The target is bacterial pyridoxine kinase.

Target sequence: MREKRIVLVNDVTGLSRCSVACQLPIISAMGIETAFVPTAILSINTYHKDFFFDDYTSKMNDYIETYKKMNIDFDGICSGFLGSAKQIEIVKEFFKDFKTKKNFILVDPVMGDHGKLYPTYTQEMQEKMRELMPCATIVTPNLTELCALIDEAYHETSNEQELKRMCEKLSQMGPKMIVVTGISIGHQILNFVYDHGKVEKIYVKRIGEDRSGTGDVISAVIAGSYLKEKNFLEAVKKSTDFASKCIKHSVDIDAHPHMGLCFEPLLKELGD

Starting binder sequence: MDFRERVEALLDRAEASDSPEVSAEWLIYFALQQFEHGIISAEEMRELLELVQERLGKHGEDIREQVKNVQEYVAENE

Folding the sequences together gives this model.
């Protein structure tokens, strides 16, 4: 029996603490073999004025083909930011080729925040992102992204019945496990968990400024924890607890928010 | 290195790539993030968008649409 394996579909940004650069070490620290399919190569995160950038779209199919030819399987498949409708289509085909009855697909549907989609996010990209939902097992949208996925105008809400209604609508498209992330309530953040019709609320205290890579850390811990224990609510709880500890540590050492979550000394807490 | 030189280098690589249209979409997105976080100015952002439109806009209607949308966004938020 081989070790469990998760594959990450995300960019490889060398100095960033985001995307593969944070997700790989986090999942590895949970005792899970981690592979990836790069979507782009960057030298450093884009909070720096200068960086190397190379889009990987034209090579992704050849990259994936090796996994297919070698009969590589994955117990979990995770996607993050996708830079074009073309990349989303490639990822949809990757999901279809590698989804099994036993594995799971986690989609972080990065499209926007604060009530607005990114100005770069076209109608075609929205439609393509919705087309990923039939393959998805777990989806981690913020409220903006949830509204976009179900094709409804954005409205701010923390009402349980309204959040449940929206999650049920998204769930009819495919995923049975949804966490609506980052709902602001005063000095707290609500993460609303929907799991096969059952709902739970997780409140965490807002700590400091927003930090780059927080969503990537959260989705990585959810994926790893869900693979190990198949308990979505506990996976979300573990992810928010870990992220909060990393944020607290980053604030305590006065690390700049653009340098991400300083998770390195806390990785040992993700083990047994 | 000045801003224009950095952008021209990024555009050179995008133009030479097998997927210049996707590279352009990524670059517009990165620049938008930099503008929103004060890394580049509105003037720098406008210059970047003009260069993207000039050199890569021919690769697709999506690129031209994104440039237009982001130009409007910058004008509203500078």
């Amino acid at each position: 029996m081989r070790e469990k394996r998760i594959v990450l579909v995300n960019d490889v940004t060398g100095l960033s603490r985001c995307s593969v650069a944070c997700q790989l070490p986090i999942i590895s620290a949970m005792g899970i073999e981690t592979a990836f399919v790069p979507t782009a190569i960057l030298s450093i995160n884009t909070y720096h004025k200068d960086f190397f950038f190379d889009d990987y779209t034209s090579k992704m199919n050849d990259y994936i083909e090796t996994y297919k030819k070698m009969n590589i399987d994955f117990d979990g498949i995770c996607s993050g930011f996708l830079g074009s409708a073309k990349q989303i289509e490639i990822v949809k085909e990757f999901f279809k080729d590698f989804k099994t009855k036993k594995n799971f697909i986690l989609v972080d549907p990065v499209m926007g925040d604060h009530g607005k989609l990114y100005p770069t996010y076209t109608q075609e990209m929205q439609e393509k992102m919705r087309e990923l939902m039939p393959c998805a097992t777990i989806v981690t949208p913020n409220l903006t992204e949830l509204c976009a996925l179900i094709d409804e105008a954005y409205h701010e809400t923390s009402n349980e019945q309204e959040l449940k209604r929206m999650c049920e609508k998204l769930s009819q498209m495919g995923p049975k496990m949804i966490v609506v992330t980052g709902i602001s309530i005063g000095h707290q953040i609500l993460n609303f968990v929907y799991d096969h019709g059952k709902v739970e609320k997780i409140y965490v205290k807002r700590i400091g400024e927003d930090r780059s890579g927080t969503g990537d850390v959260i989705s990585a811990v959810i994926a790893g924890s869900y693979l190990k224990e198949k308990n979505f609510l506990e996976a979300v709880k573990k992810s928010t607890d870990f992220a909060s500890k990393c944020i607290k540590h980053s604030v305590d050492i006065d690390a700049h928010p653009h340098m991400g979550l300083c998770f390195e000394p806390l990785l040992k807490e993700l083990g047994d | 290195m000045d801003f224009r030189e950095r952008v021209e280098a990024l555009l050179d690589r995008a133009e030479a790539s097998d997927s210049p249209e996707v590279s352009a979409e990524w670059l517009i997105y990165f620049a938008l993030q930099q503008f929103e976080h004060g890394i580049i100015s509105a003037e720098e952002m406008r210059e970047l968008l003009e260069l993207v439109q000039e050199r890569l806009g021919k690769h697709g209607e999506d690129i031209r649409e994104q440039v237009k949308n982001v130009q409007e966004y910058v004008a509203e938020n500078e």

All structures and binding outcomes here are computed predictions, untested by experiment.

## Mutant 1

What does L10R/V22Y/L27R/Y73G do to the starting binder?

It is predicted to bind far more weakly, so the start remains the running best. Originally, binder L10 and L27 cover target F51 and F53, V22 nestles among target D55, T57, S84 and K86, and Y73 meets target P119. The mutant cannot be placed reliably, so crowding at 22 or buried charge at 27 is only a possible cause.

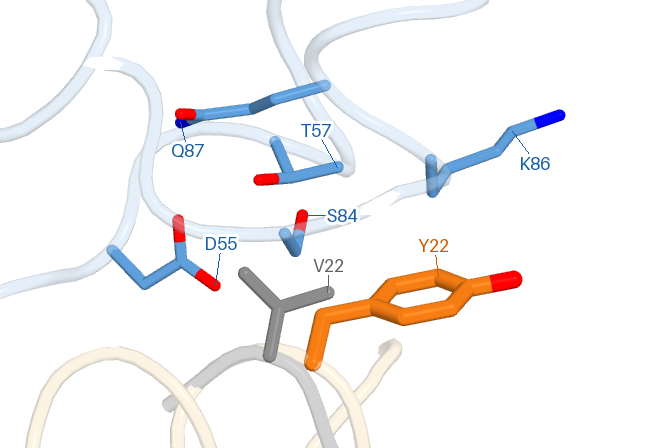
V22Y, with the old side chain gray, the new one orange, and target D55, T57, S84, K86 and Q87 blue. These views use one predicted model apiece and draw its polar contacts as dashes; the description keeps to bonds found in a majority of the models.

## Mutant 2

How does R6Q/L10F/E25Q/F30L fare?

Predicted binding is about the same, and nothing is kept. Binder F10 still covers target F51, and L30 retains phenylalanine's partners, target L42, T46, F51 and F53, suggesting both sites accept other hydrophobic shapes. Binder Q6 hydrogen-bonds to the target's K49 backbone, while Q25 only grazes target S84.

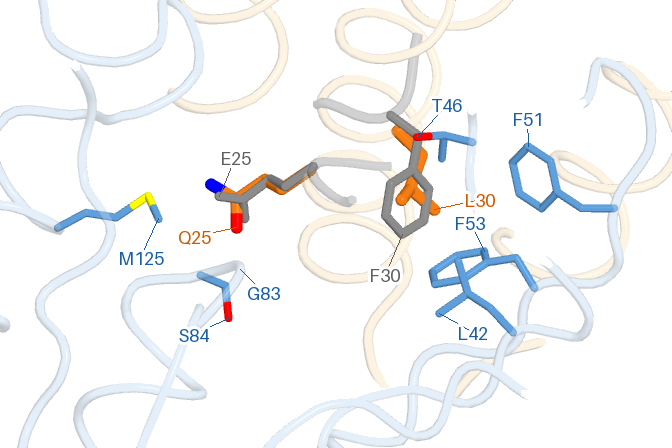
F30L and E25Q, with target L42, T46, F51, F53 and S84.

## Mutant 3

What follows from W26G/Y29L in helix 2?

The mutant is predicted to bind far worse and is discarded. Binder W26 fills a site lined by target T39, A40, F53, D55, F81, G83 and Q87, hydrogen-bonding to D55; glycine surrenders nearly all of this. Binder L29 keeps target F81 but loses Y118. The emptied tryptophan site probably matters most, though neither substitution is tested alone.

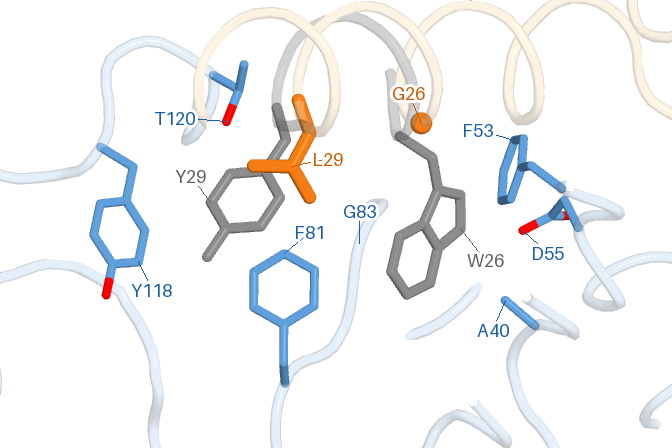
W26G and Y29L, with target A40, F53, D55, F81 and Y118.

## Mutant 4

Where does R13K/L32V leave the binder?

Predicted binding hardly moves, and the running best stands. In helix 1, R13 rests against target F52, which lysine merely brushes. In helix 2, the smaller V32 still reaches target P119. Both trims appear tolerable together.

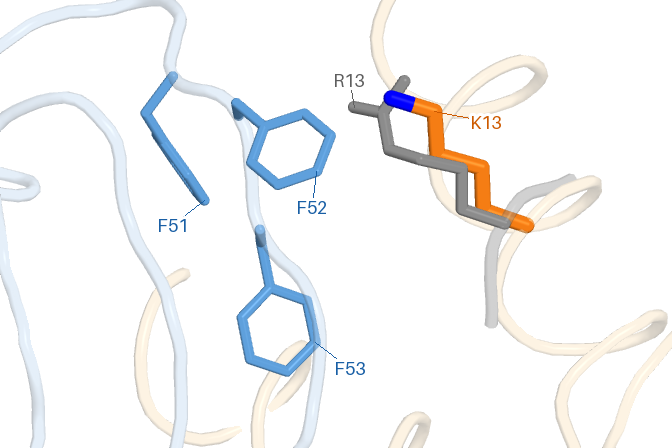
R13K beside target F51, F52 and F53.

## Mutant 5

What is the effect of L10V/D18S/V22R/Y29K?

By the model, this mutant is far less likely to bind, and it is dropped. The replaced residues contact target F51, S58, the surface around T57, and F81 and Y118, respectively. No dependable arrangement emerges to explain the loss, although long, charged side chains at binder 22 and 29 may suit these sites poorly.

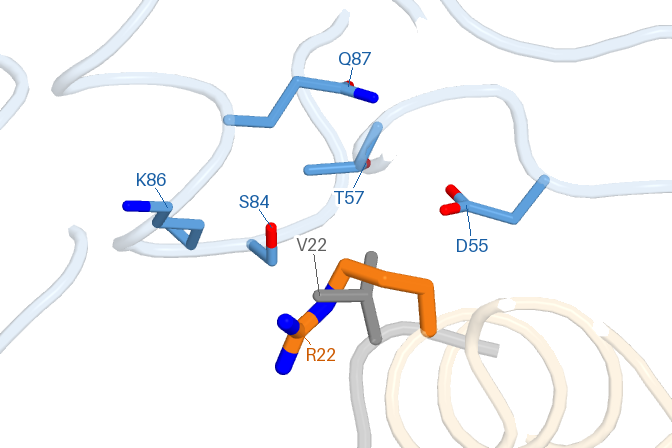
V22R, with target D55, T57, S84 and K86.

## Mutant 6

How does R13Y/W26E compare with the running best?

It is predicted to bind more weakly and is set aside. Binder Y13 keeps target F52 and adds a hydrogen bond to D54. Binder E26 hydrogen-bonds to target Q87, but loses T39, A40 and F81 and brings negative charge near D55. Lost packing and repulsion plausibly outweigh the new bonds.

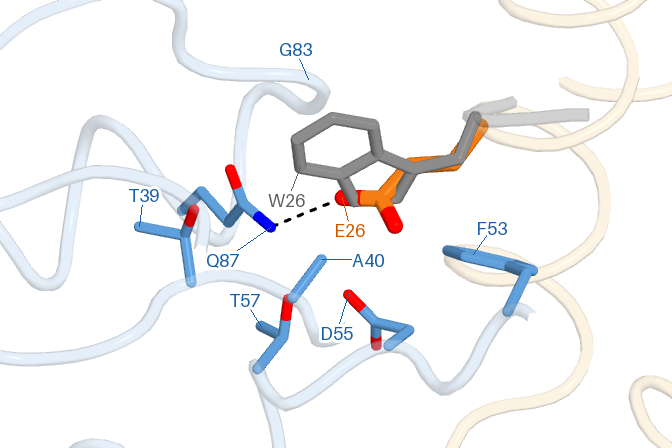
W26E amid target T39, A40, F53, D55 and Q87.

## Mutant 7

What happens with Y29H/F30R/L32M/Q34L, all in helix 2?

The binder is predicted to bind worse, so none carries forward. Binder H29 hydrogen-bonds to target T120, R30 bonds to the target backbone at I44 and N45, and M32 adds target Y118. However, L34 forfeits glutamine's bonds to the target's T46 and H48 backbone, and R30 puts charge beside hydrophobic target L42 and F51. Either could contribute.

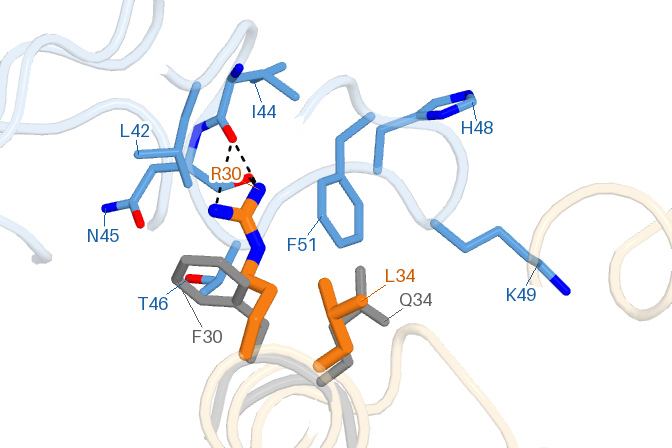
F30R and Q34L, with target L42, I44, N45, T46, H48 and F51.

## Mutant 8

What comes of L10R/E36R?

This mutant is predicted to bind more tightly and becomes the running best. Binder R10 lies against target F51, as leucine does, and adds a hydrogen bond to the K49 backbone. Binder position 36, previously without a steady partner, now forms a salt bridge with target D113 and leans on Y118. Arginine's long stem and polar tip may serve both sites. Evidently L10R, also in mutant 1, need not be harmful.

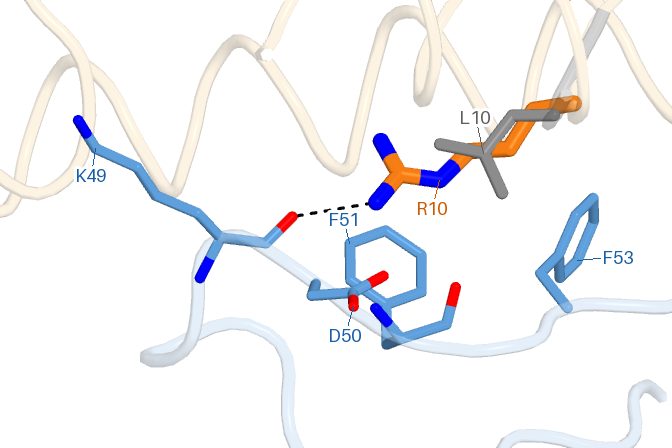
L10R beside target K49, D50, F51 and F53.

## Mutant 9

How does the binder respond to R6H/R13E/E25R/Y73H?

It is predicted to bind far worse, leaving mutant 8 the running best. Binder H6 gains hydrogen bonds to target K49 and D50, R25 meets target S84, and H73 keeps target P119. Meanwhile, E13 loosens from target F52, and binder R10 trades its F51 packing and K49 bond for other polar contacts. These mixed changes do not explain so large a drop.

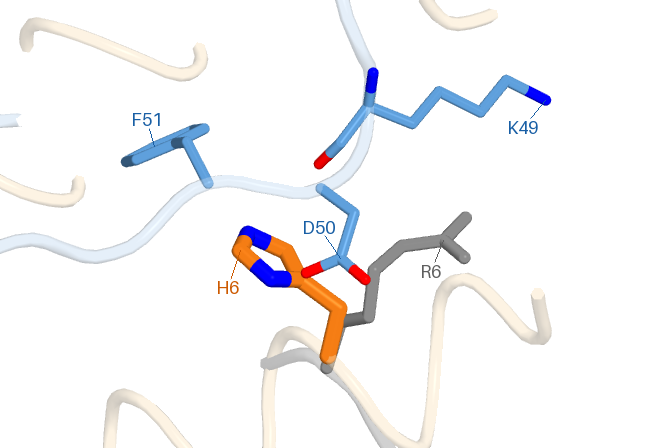
R6H beside target K49, D50 and F51.

## Mutant 10

What does Y29F/E65I bring?

The pair is predicted to bind better and joins the running best. Binder F29 retains target F81 and Y118, suggesting that the ring suffices without its hydroxyl. In helix 4, position 65 only skims target T122 before and after. Binder R10 gains a salt bridge to target D50, but the substituted residues' own contacts leave the improvement unexplained.

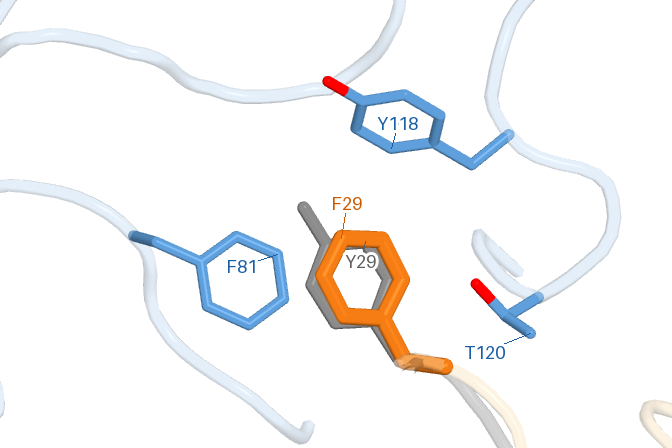
Y29F, with target F81, Y118 and T120.

## Mutant 11

How does D18E/V22A/E25Q/D62L turn out?

The model finds it more likely to bind, and all four substitutions are kept. Binder E18 loses aspartate's salt bridge to target K59, and A22 retains only target T57, but neighboring binder S23 gains hydrogen bonds to target D55. Binder Q25 settles against target S84 and bonds to the A85 backbone. Binder L62 contacts target T122 and E124, replacing an acid near that glutamate. Less repulsion and a closer fit may both help.

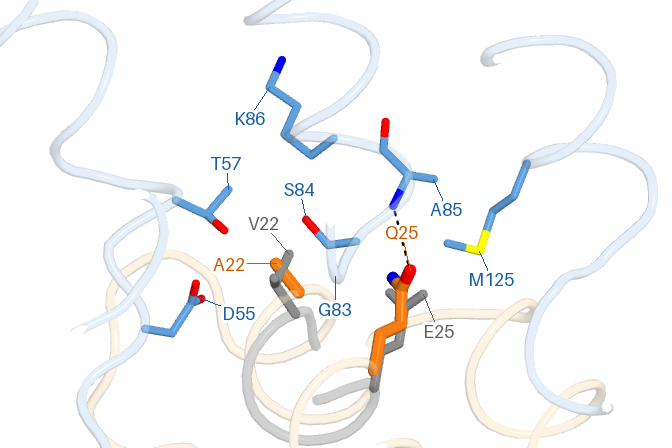
V22A and E25Q, with target D55, T57, S84 and A85.

## Mutant 12

What results from R6I/A22D/F29Y/Q33M?

Predicted binding is essentially level, so mutant 11 stays. Binder I6 and Y29 preserve existing contacts, and M33 sits more fully against target Y118. Binder D22 hydrogen-bonds to target S84 but approaches the like-charged D55, which loses its bond to the binder's S23 backbone. Gains and losses may cancel.

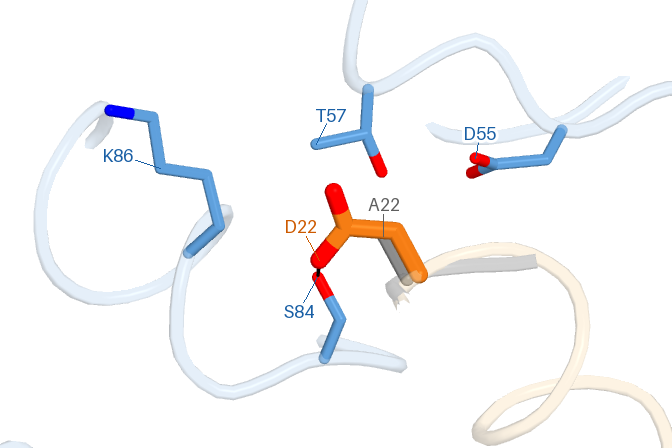
A22D amid target D55, T57, S84 and K86.

## Mutant 13

Where does D2S/R6I/E43D/M45A take the design?

It is predicted to bind more tightly, making it the running best. Binder positions 2, 43 and 45 have no lasting target contact before or after. Binder I6 keeps target D50, while binder F3 takes over its contact with target K49. The contacts offer no clear cause, and the effect may be indirect.

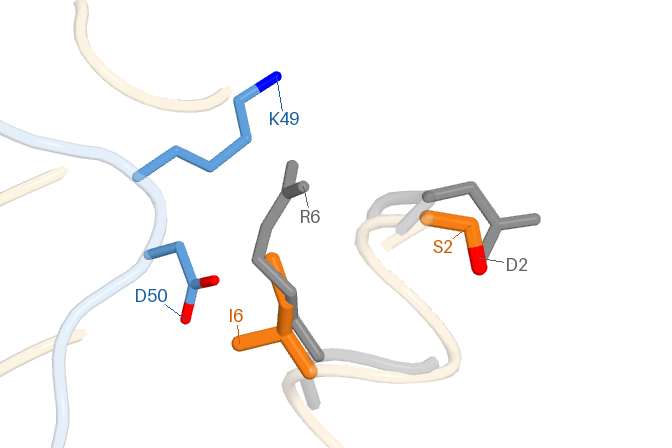
R6I and D2S, with target K49 and D50.

## Mutant 14

How does Q33M/L62A perform?

Predicted binding is little changed, and neither substitution is adopted. Binder M33 again rests on target Y118, whereas A62 gives up leucine's contacts with target T122 and M125. Binder Q66 picks up T122, perhaps compensating.

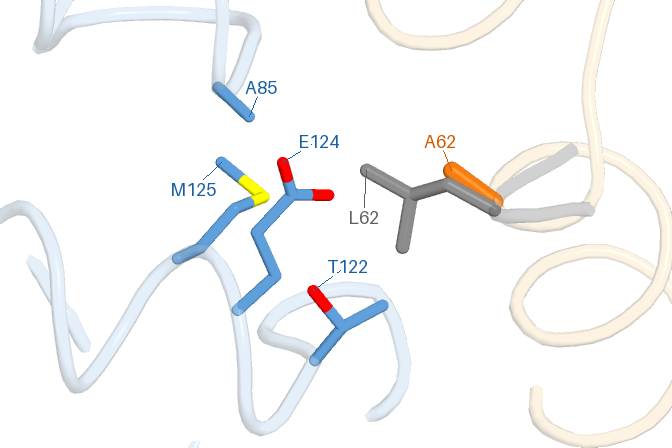
L62A, with target A85, T122, E124 and M125.

## The overall best

Mutant 13 is the overall best and is predicted to bind far better than the start. It carries D2S/R6I/L10R/D18E/V22A/E25Q/Y29F/E36R/E43D/M45A/D62L/E65I.

Final sequence: MSFREIVEARLDRAEASESPEASAQWLIFFALQQFRHGIISADEARELLELVQERLGKHGELIRIQVKNVQEYVAENE

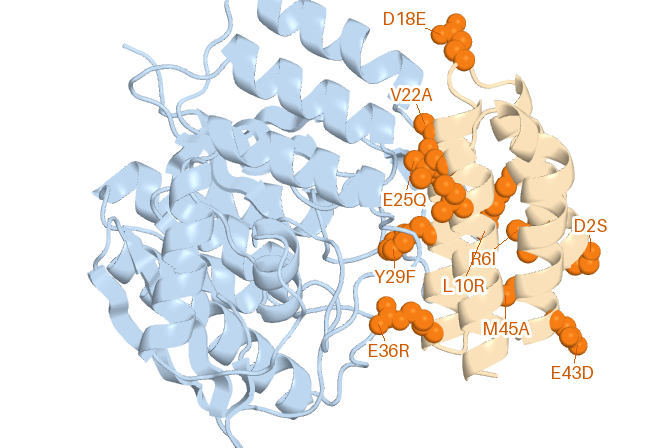
The final complex, with the target pale blue, the binder pale orange, and side chains that differ from the start as orange spheres.

## What this target wants

The predictions favor a hydrophobic center on binder helix 2: tryptophan at 26 against target F53 and F81, phenylalanine or tyrosine at 29 against target F81 and Y118, and phenylalanine or leucine at 30 against target L42 and F51.

Around it, they favor binder S23 bonding to target D55, glutamines at 25 and 34 and arginine at 10 reaching the target backbone, and arginine at 36 pairing with target D113. A small residue at binder 22 and an uncharged one at 62 also appear suitable.

They argue against glycine or an acid at binder 26, bulk at 22, positive charge at 27, 29 or 30, and losing the hydrogen bonds at 34. Because every mutant combines substitutions, these preferences remain inferences.